The target is the sporulation protein YqfC from Clostridia, or possibly one domain of it.

Target sequence: MEEKGERLKLSFGNMLEIPREILMDLPKITLIGDQQFIMENHRGIIEFTGNKVRIAAASGEVEVRGNGLVIRSIFSEEIVLEGKIGSVSFVG

Starting binder sequence: SRLERLEAEDLAANRTLYALQRERFELDARYQPGDEEIERQRDEVQARKDATVARLLELNALLEAERAALGMTPEEAEERHERLFEADQAAQ

Folding the sequences together gives this model.
Amino acid sequence: MEEKGERLKLSFGNMLEIPREILMDLPKITLIGDQQFIMENHRGIIEFTGNKVRIAAASGEVEVRGNGLVIRSIFSEEIVLEGKIGSVSFVG
Amino acid sequence: SRLERLEAEDLAANRTLYALQRERFELDARYQPGDEEIERQRDEVQARKDATVARLLELNALLEAERAALGMTPEEAEERHERLFEADQAAQ
């Protein structure tokens, strides 16, 4: 009997299953060059400066460092930052 | 001093933005499609978030100008901001 919904069985003897809940908890980060940062599955901006933005995620923080950083938008679905992005770090 | 007043306002705006983000998450947790009252409350919170972001961007520009007028290096500014942010977090 197949379990409904969120599972995929991949192969005999080596079944890999990634629950949808785990995938939905992880931050999804998109960088458009070094000029735009987009983050889904965020838990909110903790700290904003023009050089550093700290964003909460399920298991830690994401830190964006750069110059001229601005918040383009903050929605439940995503945060968009613009500016000159120097680094993105996952902090534990 | 003018620097200290701007810094205090910046710290307060950061706290307000974080609180508004938590408020939106709480509304989202209660939301069911078609709930027009929660949709209205989401819009109100979003408008307040947008206003707070606009103020934060304005404060960032004012702080940069004030620090430059006082001859503060970027390194001194970053160190000072980190100390103030840590102290503010501890007081909450």

All structures and outcomes below are computed, not measured, and remain unverified predictions.

## Trial 1: Leu17 and Val53

Changing binder leucine 17 to phenylalanine and valine 53 to isoleucine is expected to impair binding severely. Leu17 in helix 1 and Val53 in helix 2 both rest against target Ile74, and Val53 also meets Ile71. The variant cannot be placed reliably on the target. Both new side chains are larger and may crowd this hydrophobic patch, but their effects cannot be separated. The starting sequence remains the working design.

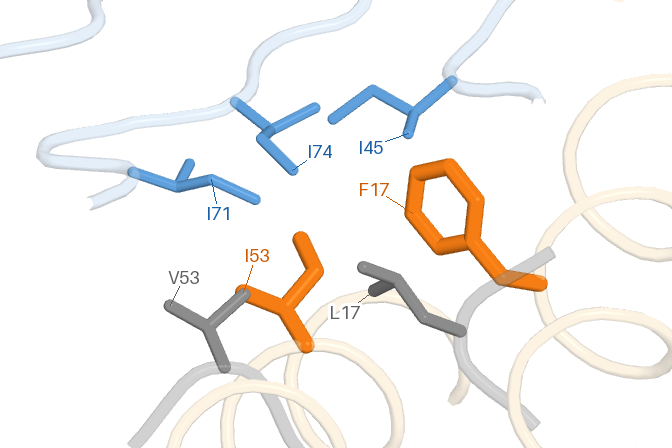
Leucine 17 to phenylalanine and valine 53 to isoleucine near target Ile45, Ile71 and Ile74, with old side chains gray, new ones orange and target residues blue. Throughout, dashed lines are the polar contacts of just the one model drawn; the text follows the consensus of the predictions, so the two can differ.

## Trial 2: Phe85

With binder phenylalanine 85 changed to leucine, predicted binding is far weaker than in the working design. Phe85, in helix 3, lies against Glu47 on a target strand. Leucine keeps the hydrophobic character without the flat ring, and no dependable binding position emerges. Hydrophobicity alone seems insufficient here, and Phe85 stays.

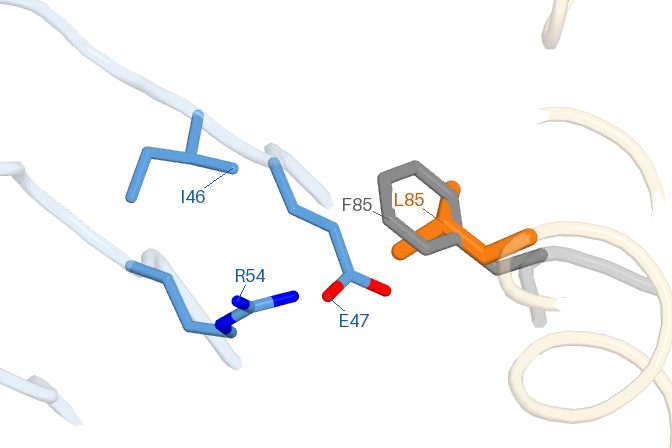
Phenylalanine 85 to leucine, overlaid on the earlier design's pose, with target Ile46, Glu47 and Arg54.

## Trial 3: Leu17

Binder leucine 17 to tyrosine is assessed next, and its modelled binding falls far below that of the working design. Leucine contacts target Ile74, whereas the tyrosine variant has no trustworthy placement. Together with trial 1, this suggests that there is too little room for an aromatic ring. Leu17 is retained.

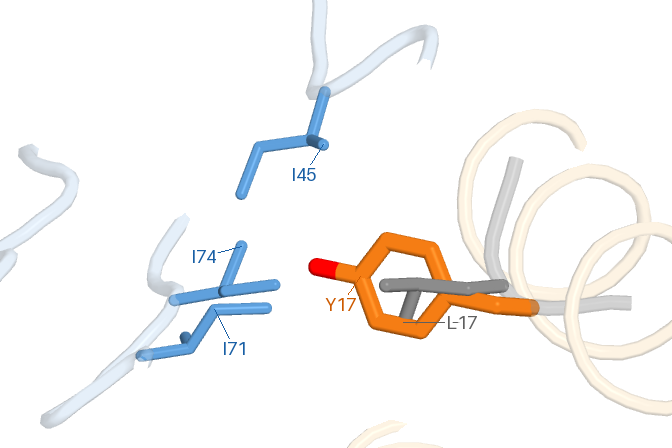
Leucine 17 to tyrosine, overlaid on the earlier design's pose, with target Ile45, Ile71 and Ile74.

## Trial 4: Phe85

The computed result for binder phenylalanine 85 to tyrosine is much weaker binding. The ring that lay against target Glu47 gains only a hydroxyl, yet the complex can no longer be modelled with confidence. Aromatic character is apparently not enough either, although no contacts are available to show why. The substitution is dropped.

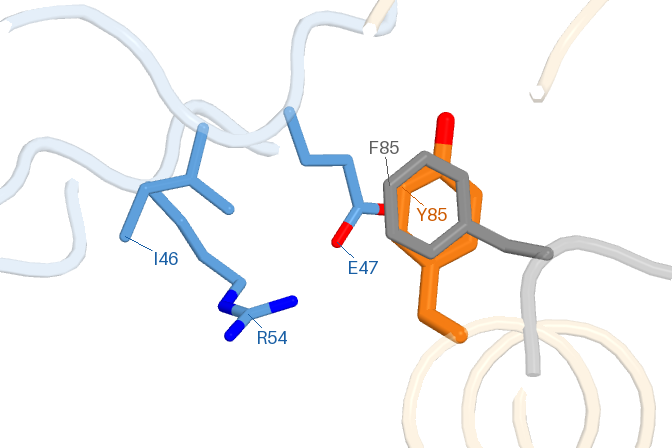
Phenylalanine 85 to tyrosine, with target Ile46, Glu47 and Arg54.

## Trial 5: Leu57

Applied to this binder, leucine 57 to glutamine is predicted to benefit binding. Leu57, in helix 2, sits against target Phe48 and Val70. Glutamine preserves both contacts, reaches Ile71 and forms a hydrogen bond to its backbone. The gain plausibly arises because its carbon stem still covers the hydrophobic residues while its amide pairs with the target strand. This variant becomes the working design.

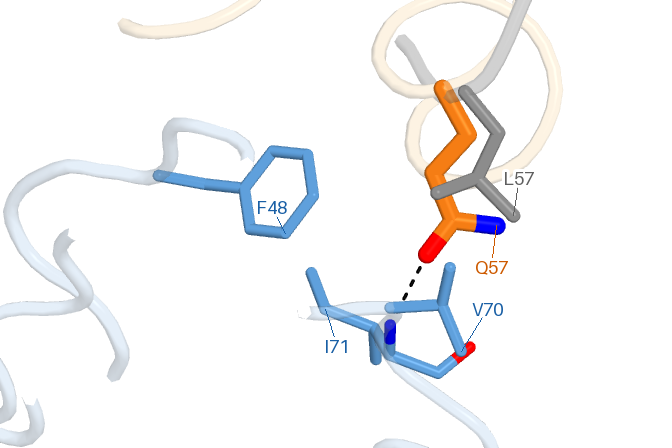
Leucine 57 to glutamine, with target Phe48, Val70 and Ile71.

## Trial 6: Phe85

For binder phenylalanine 85 to lysine, predicted affinity comes out behind that of the working design. Lysine keeps the contact with target Glu47 and adds a salt bridge to it, but brings a positive charge close to target Lys52 and Arg54. Binder Glu82 also ends up near the like-charged Glu47. These repulsions may offset the new ion pair, and Phe85 is kept.

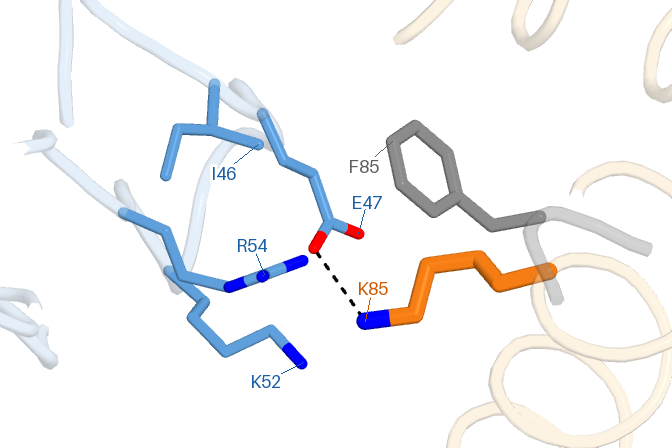
Phenylalanine 85 to lysine, with target Ile46, Glu47, Lys52 and Arg54.

## Trial 7: Asp28

Changing binder aspartate 28 to leucine is expected to weaken binding by a large margin. Asp28, in helix 1, forms a hydrogen bond with the target loop residue Ser76 in the starting design, but only grazes it in the working design, as does leucine. The contacts therefore do not explain the loss, though the site may need a polar group. Asp28 stays.

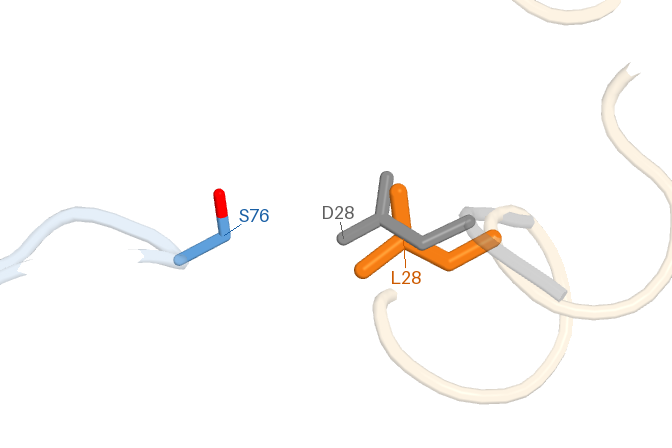
Aspartate 28 to leucine, with target Ser76.

## Trial 8: Arg24

With binder arginine 24 changed to glutamine, modelled binding is stronger than in the working design. Arg24, in helix 1, forms a hydrogen bond with target Ser76, which the shorter, neutral glutamine hardly reaches. That bond appears dispensable, but the contacts offer no reason for the improvement. Gln24 joins Gln57 in the working design.

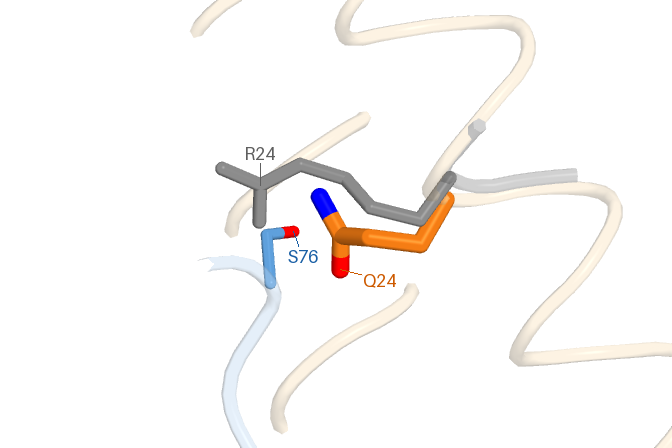
Arginine 24 to glutamine, with target Ser76.

## Trial 9: Asn14

Binder asparagine 14 to tyrosine gives predicted binding on par with that of the working design. Both residues form a hydrogen bond from helix 1 to the backbone of target Phe48, and tyrosine also leans on Glu47. Binder Tyr18 gains a hydrogen bond to the target Ile46 backbone, and binder Leu56 meets target Phe48. Meanwhile, binder Leu17 shifts from target Ile74 to Ile45, and binder Gln21 loses its packing against both. Gains and losses seem to cancel, and Asn14 remains.

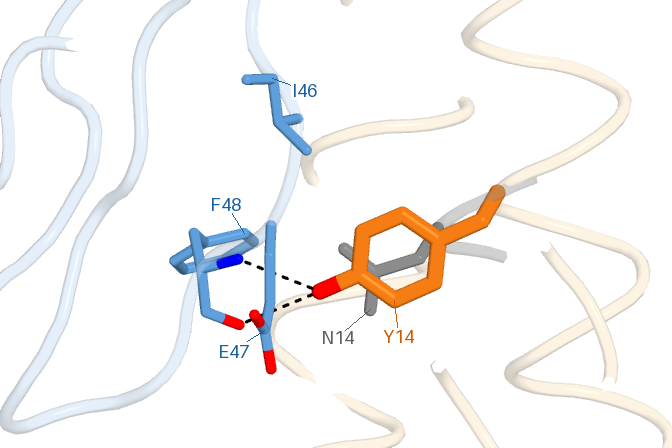
Asparagine 14 to tyrosine, with target Ile46, Glu47 and Phe48.

## Trial 10: Asn60 and Glu78

The computed result for binder asparagine 60 to phenylalanine with glutamate 78 to aspartate is essentially unaltered binding. In helix 2, position 60 trades a hydrogen bond to the target Gly50 backbone for packing against Thr49 and Gly50. In helix 3, the shorter Asp78 loses the salt bridge to target Arg65 and merely brushes Asn51.

Binder Glu82 also loses its salt bridge to target Lys52, and binder Gln57 its packing against target Ile71, while binder Leu56 gains contact with target Phe48. New packing may compensate for lost polar contacts. Neither substitution is carried forward.

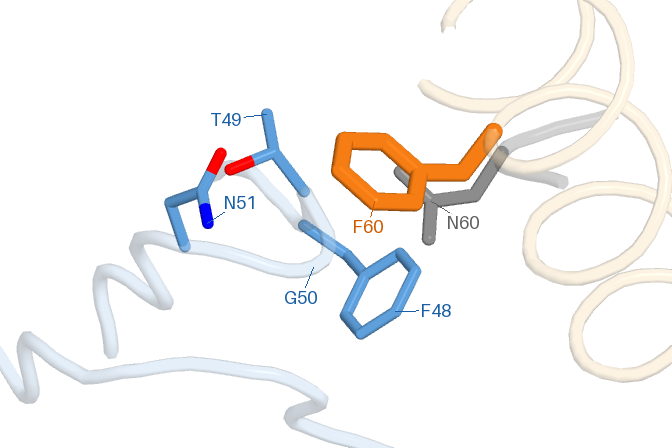
Asparagine 60 to phenylalanine, with target Phe48, Thr49, Gly50 and Asn51.

## Trial 11: Asp28

Applied to this binder, aspartate 28 to asparagine is predicted to be neutral for binding. Asp28 now forms a hydrogen bond with target Ser76, and asparagine does the same. Binder Phe25 exchanges contact with target Gly44 for Ser76, and binder Val53 gains contact with target Ile74. Set beside the leucine result, this suggests that polarity matters here more than charge. The working design keeps Asp28.

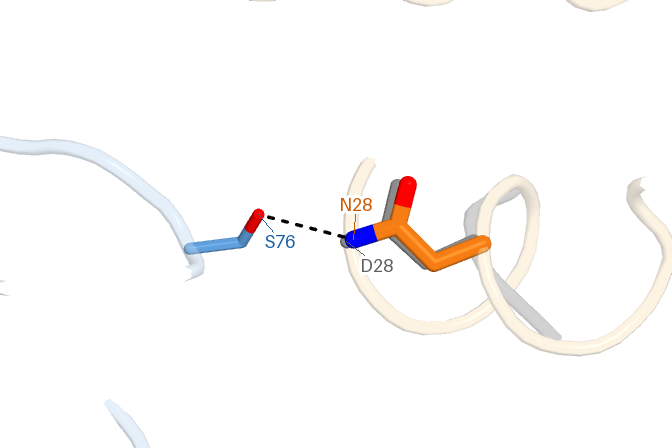
Aspartate 28 to asparagine, with target Ser76.

## Trial 12: Tyr18 and Phe85

For binder tyrosine 18 to valine with phenylalanine 85 to asparagine, predicted affinity comes out behind. Tyr18, in helix 1, only skims target Ile45 and Ile46, whereas valine settles against Ile46. Asn85 gives up the ring's packing against target Glu47, keeping only marginal contact with it and Arg54. Binder Leu17 moves from target Ile74 to Ile45. A cost at position 85 would fit the earlier trials, but this pair does not isolate it. Both substitutions are set aside.

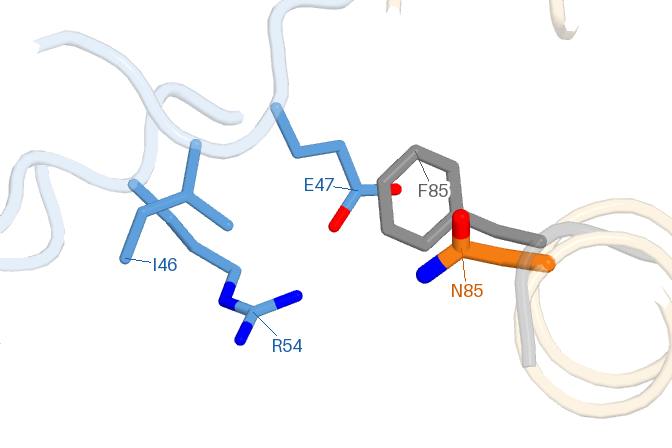
Phenylalanine 85 to asparagine, with target Ile46, Glu47 and Arg54.

## Trial 13: Asp10 and Tyr18

Changing binder aspartate 10 to histidine and tyrosine 18 to valine is predicted to improve binding. Asp10, in helix 1, has no stable target contact, while histidine forms a hydrogen bond to the Phe48 backbone. Val18, like tyrosine, only brushes target Ile45 and Ile46. Binder Asn14 adds a hydrogen bond to the target Ile46 backbone, and binder Leu17 and Leu56 gain contact with target Ile45 and Phe48, respectively.

In exchange, binder Gln57 loses its packing against target Ile71, and binder Asn60 its hydrogen bond to target Gly50. Closer pairing of helix 1 with the target strand may explain the gain, though neither substitution can be credited alone. Both enter the working design.

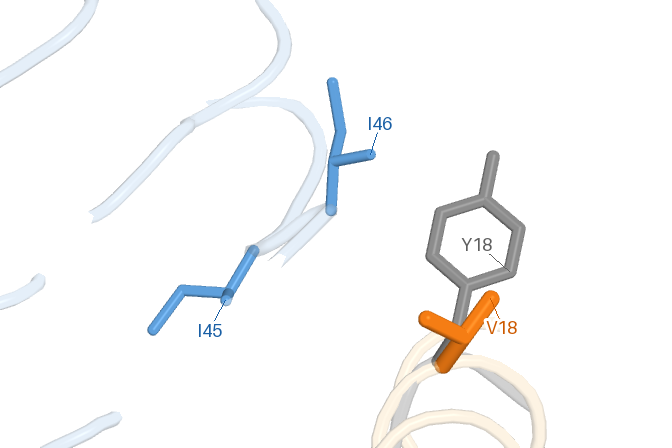
Tyrosine 18 to valine, with target Ile45 and Ile46.

## Trial 14: Gln24 and Gln57

With binder glutamine 24 changed to threonine and glutamine 57 to glutamate, modelled binding is about as strong as in the working design. Position 24 stays in marginal contact with target Ser76. Glu57 reproduces glutamine's packing against target Phe48 and Val70 and its hydrogen bond to the Ile71 backbone, suggesting that shape and hydrogen bonding count for more here than charge. Both glutamines are retained.

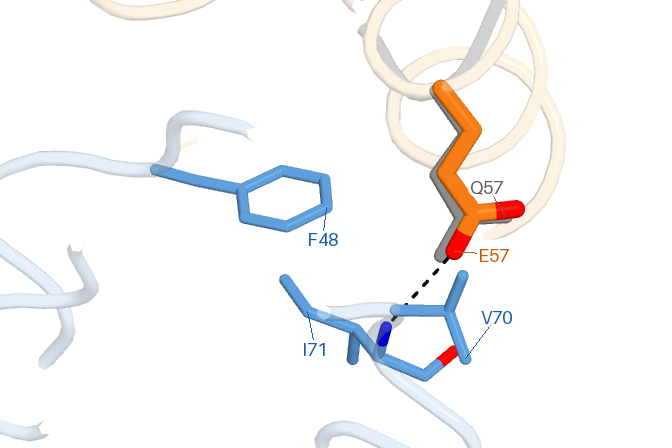
Glutamine 57 to glutamate, with target Phe48, Val70 and Ile71.

## Trial 15: Lys49 and Asn60

Binder lysine 49 to tyrosine with asparagine 60 to threonine is assessed next, and predicted binding is far weaker than that of the working design. Tyr49, in helix 2, contacts target Ile74 as lysine does, but Thr60 largely withdraws from target Thr49 and Gly50.

Helix 1 also loosens: Asn14 loses its hydrogen bond to target Ile46, Gln21 its contact with target Ile74, and Phe25 its contact with target Gly44. The pair may disturb how the helices sit, and either substitution could be responsible. Neither is kept.

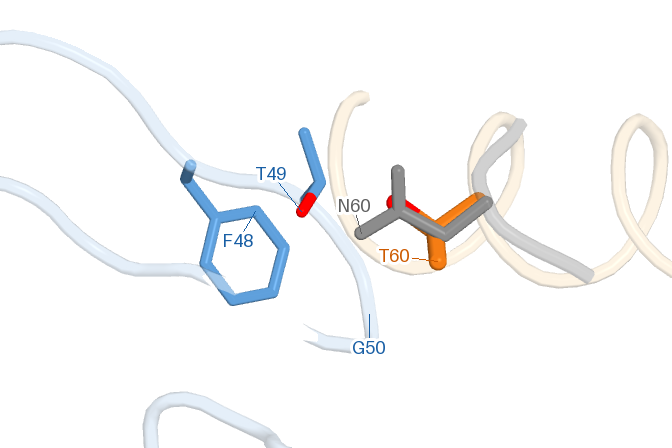
Asparagine 60 to threonine, with target Phe48, Thr49 and Gly50.

## Trial 16: His81

The computed result for binder histidine 81 to valine is little change in binding. His81, in helix 3, forms a hydrogen bond with target Glu47 and rests against Thr49. The smaller, nonpolar valine scarcely reaches either, but binder Phe85 gains contact with Thr49, which may compensate. His81 remains in the working design.

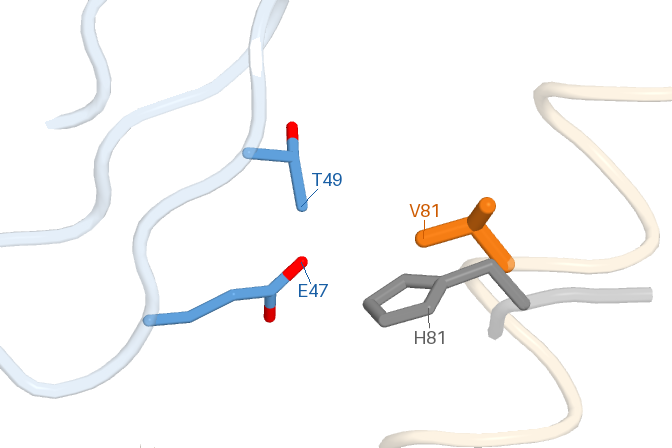
Histidine 81 to valine, with target Glu47 and Thr49.

## Trial 17: Phe85

Applied to the current working design, binder phenylalanine 85 to lysine is predicted to be neutral for binding. As in trial 6, lysine keeps the packing against target Glu47 and adds a salt bridge, but lies near target Lys52 and Arg54, while binder Glu82 approaches Glu47. These contacts do not explain the milder outcome, although the substitutions adopted since may make the binder less reliant on the ring. Phe85 stays.

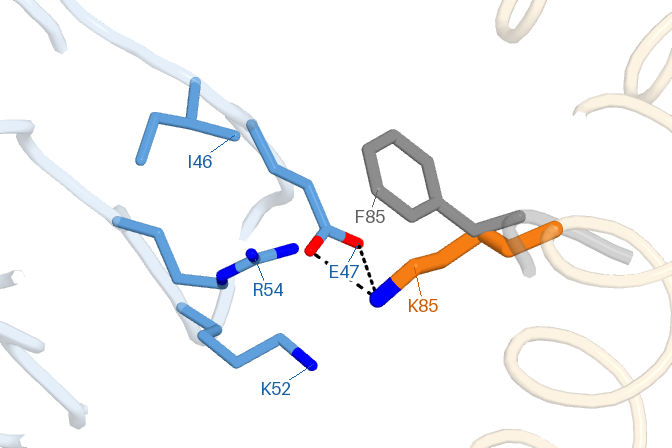
Phenylalanine 85 to lysine, with target Ile46, Glu47, Lys52 and Arg54.

## The resulting design

The best design is the working design from trial 13. It combines aspartate 10 to histidine, tyrosine 18 to valine, arginine 24 to glutamine and leucine 57 to glutamine. It is predicted to bind far better than the starting design, and its interface is modelled with confidence.

Final binder sequence: SRLERLEAEHLAANRTLVALQREQFELDARYQPGDEEIERQRDEVQARKDATVARLQELNALLEAERAALGMTPEEAEERHERLFEADQAAQ

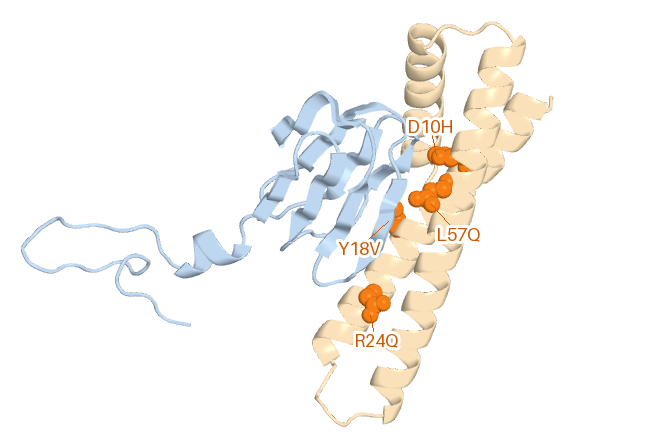
The whole final complex, with the target pale blue, the binder pale orange and side chains that differ from the start as orange spheres.

## What the predictions favor

The predictions favor polar side chains that pair with the target's backbone. Binder His10 and Asn14 do so at target Phe48, with Asn14 also reaching Ile46. Binder Gln21, Gln46 and Gln57 do so at target Ile45, Ile74 and Ile71, respectively. At position 57, glutamine is preferred to leucine, and glutamate appears tolerated.

Hydrophobic contact comes from binder Leu17 at target Ile45, Val53 at Ile71, Leu56 at Phe48, the Lys49 stem at Ile74, and Phe25 along the loop from His42 to Gly44. Aromatic residues at binder position 17 are best avoided, as is tyrosine 49 combined with threonine 60.

Near target Ser76, the predictions favor aspartate or asparagine over leucine at binder position 28, and glutamine over arginine at 24. In helix 3, Glu78 and Glu82 pair with target Arg65 and Lys52, though these salt bridges and the His81 hydrogen bond appear replaceable. Phenylalanine is the safest choice at binder position 85, against target Glu47: leucine and tyrosine are strongly disfavored in the starting design, and lysine at best matches its predicted binding.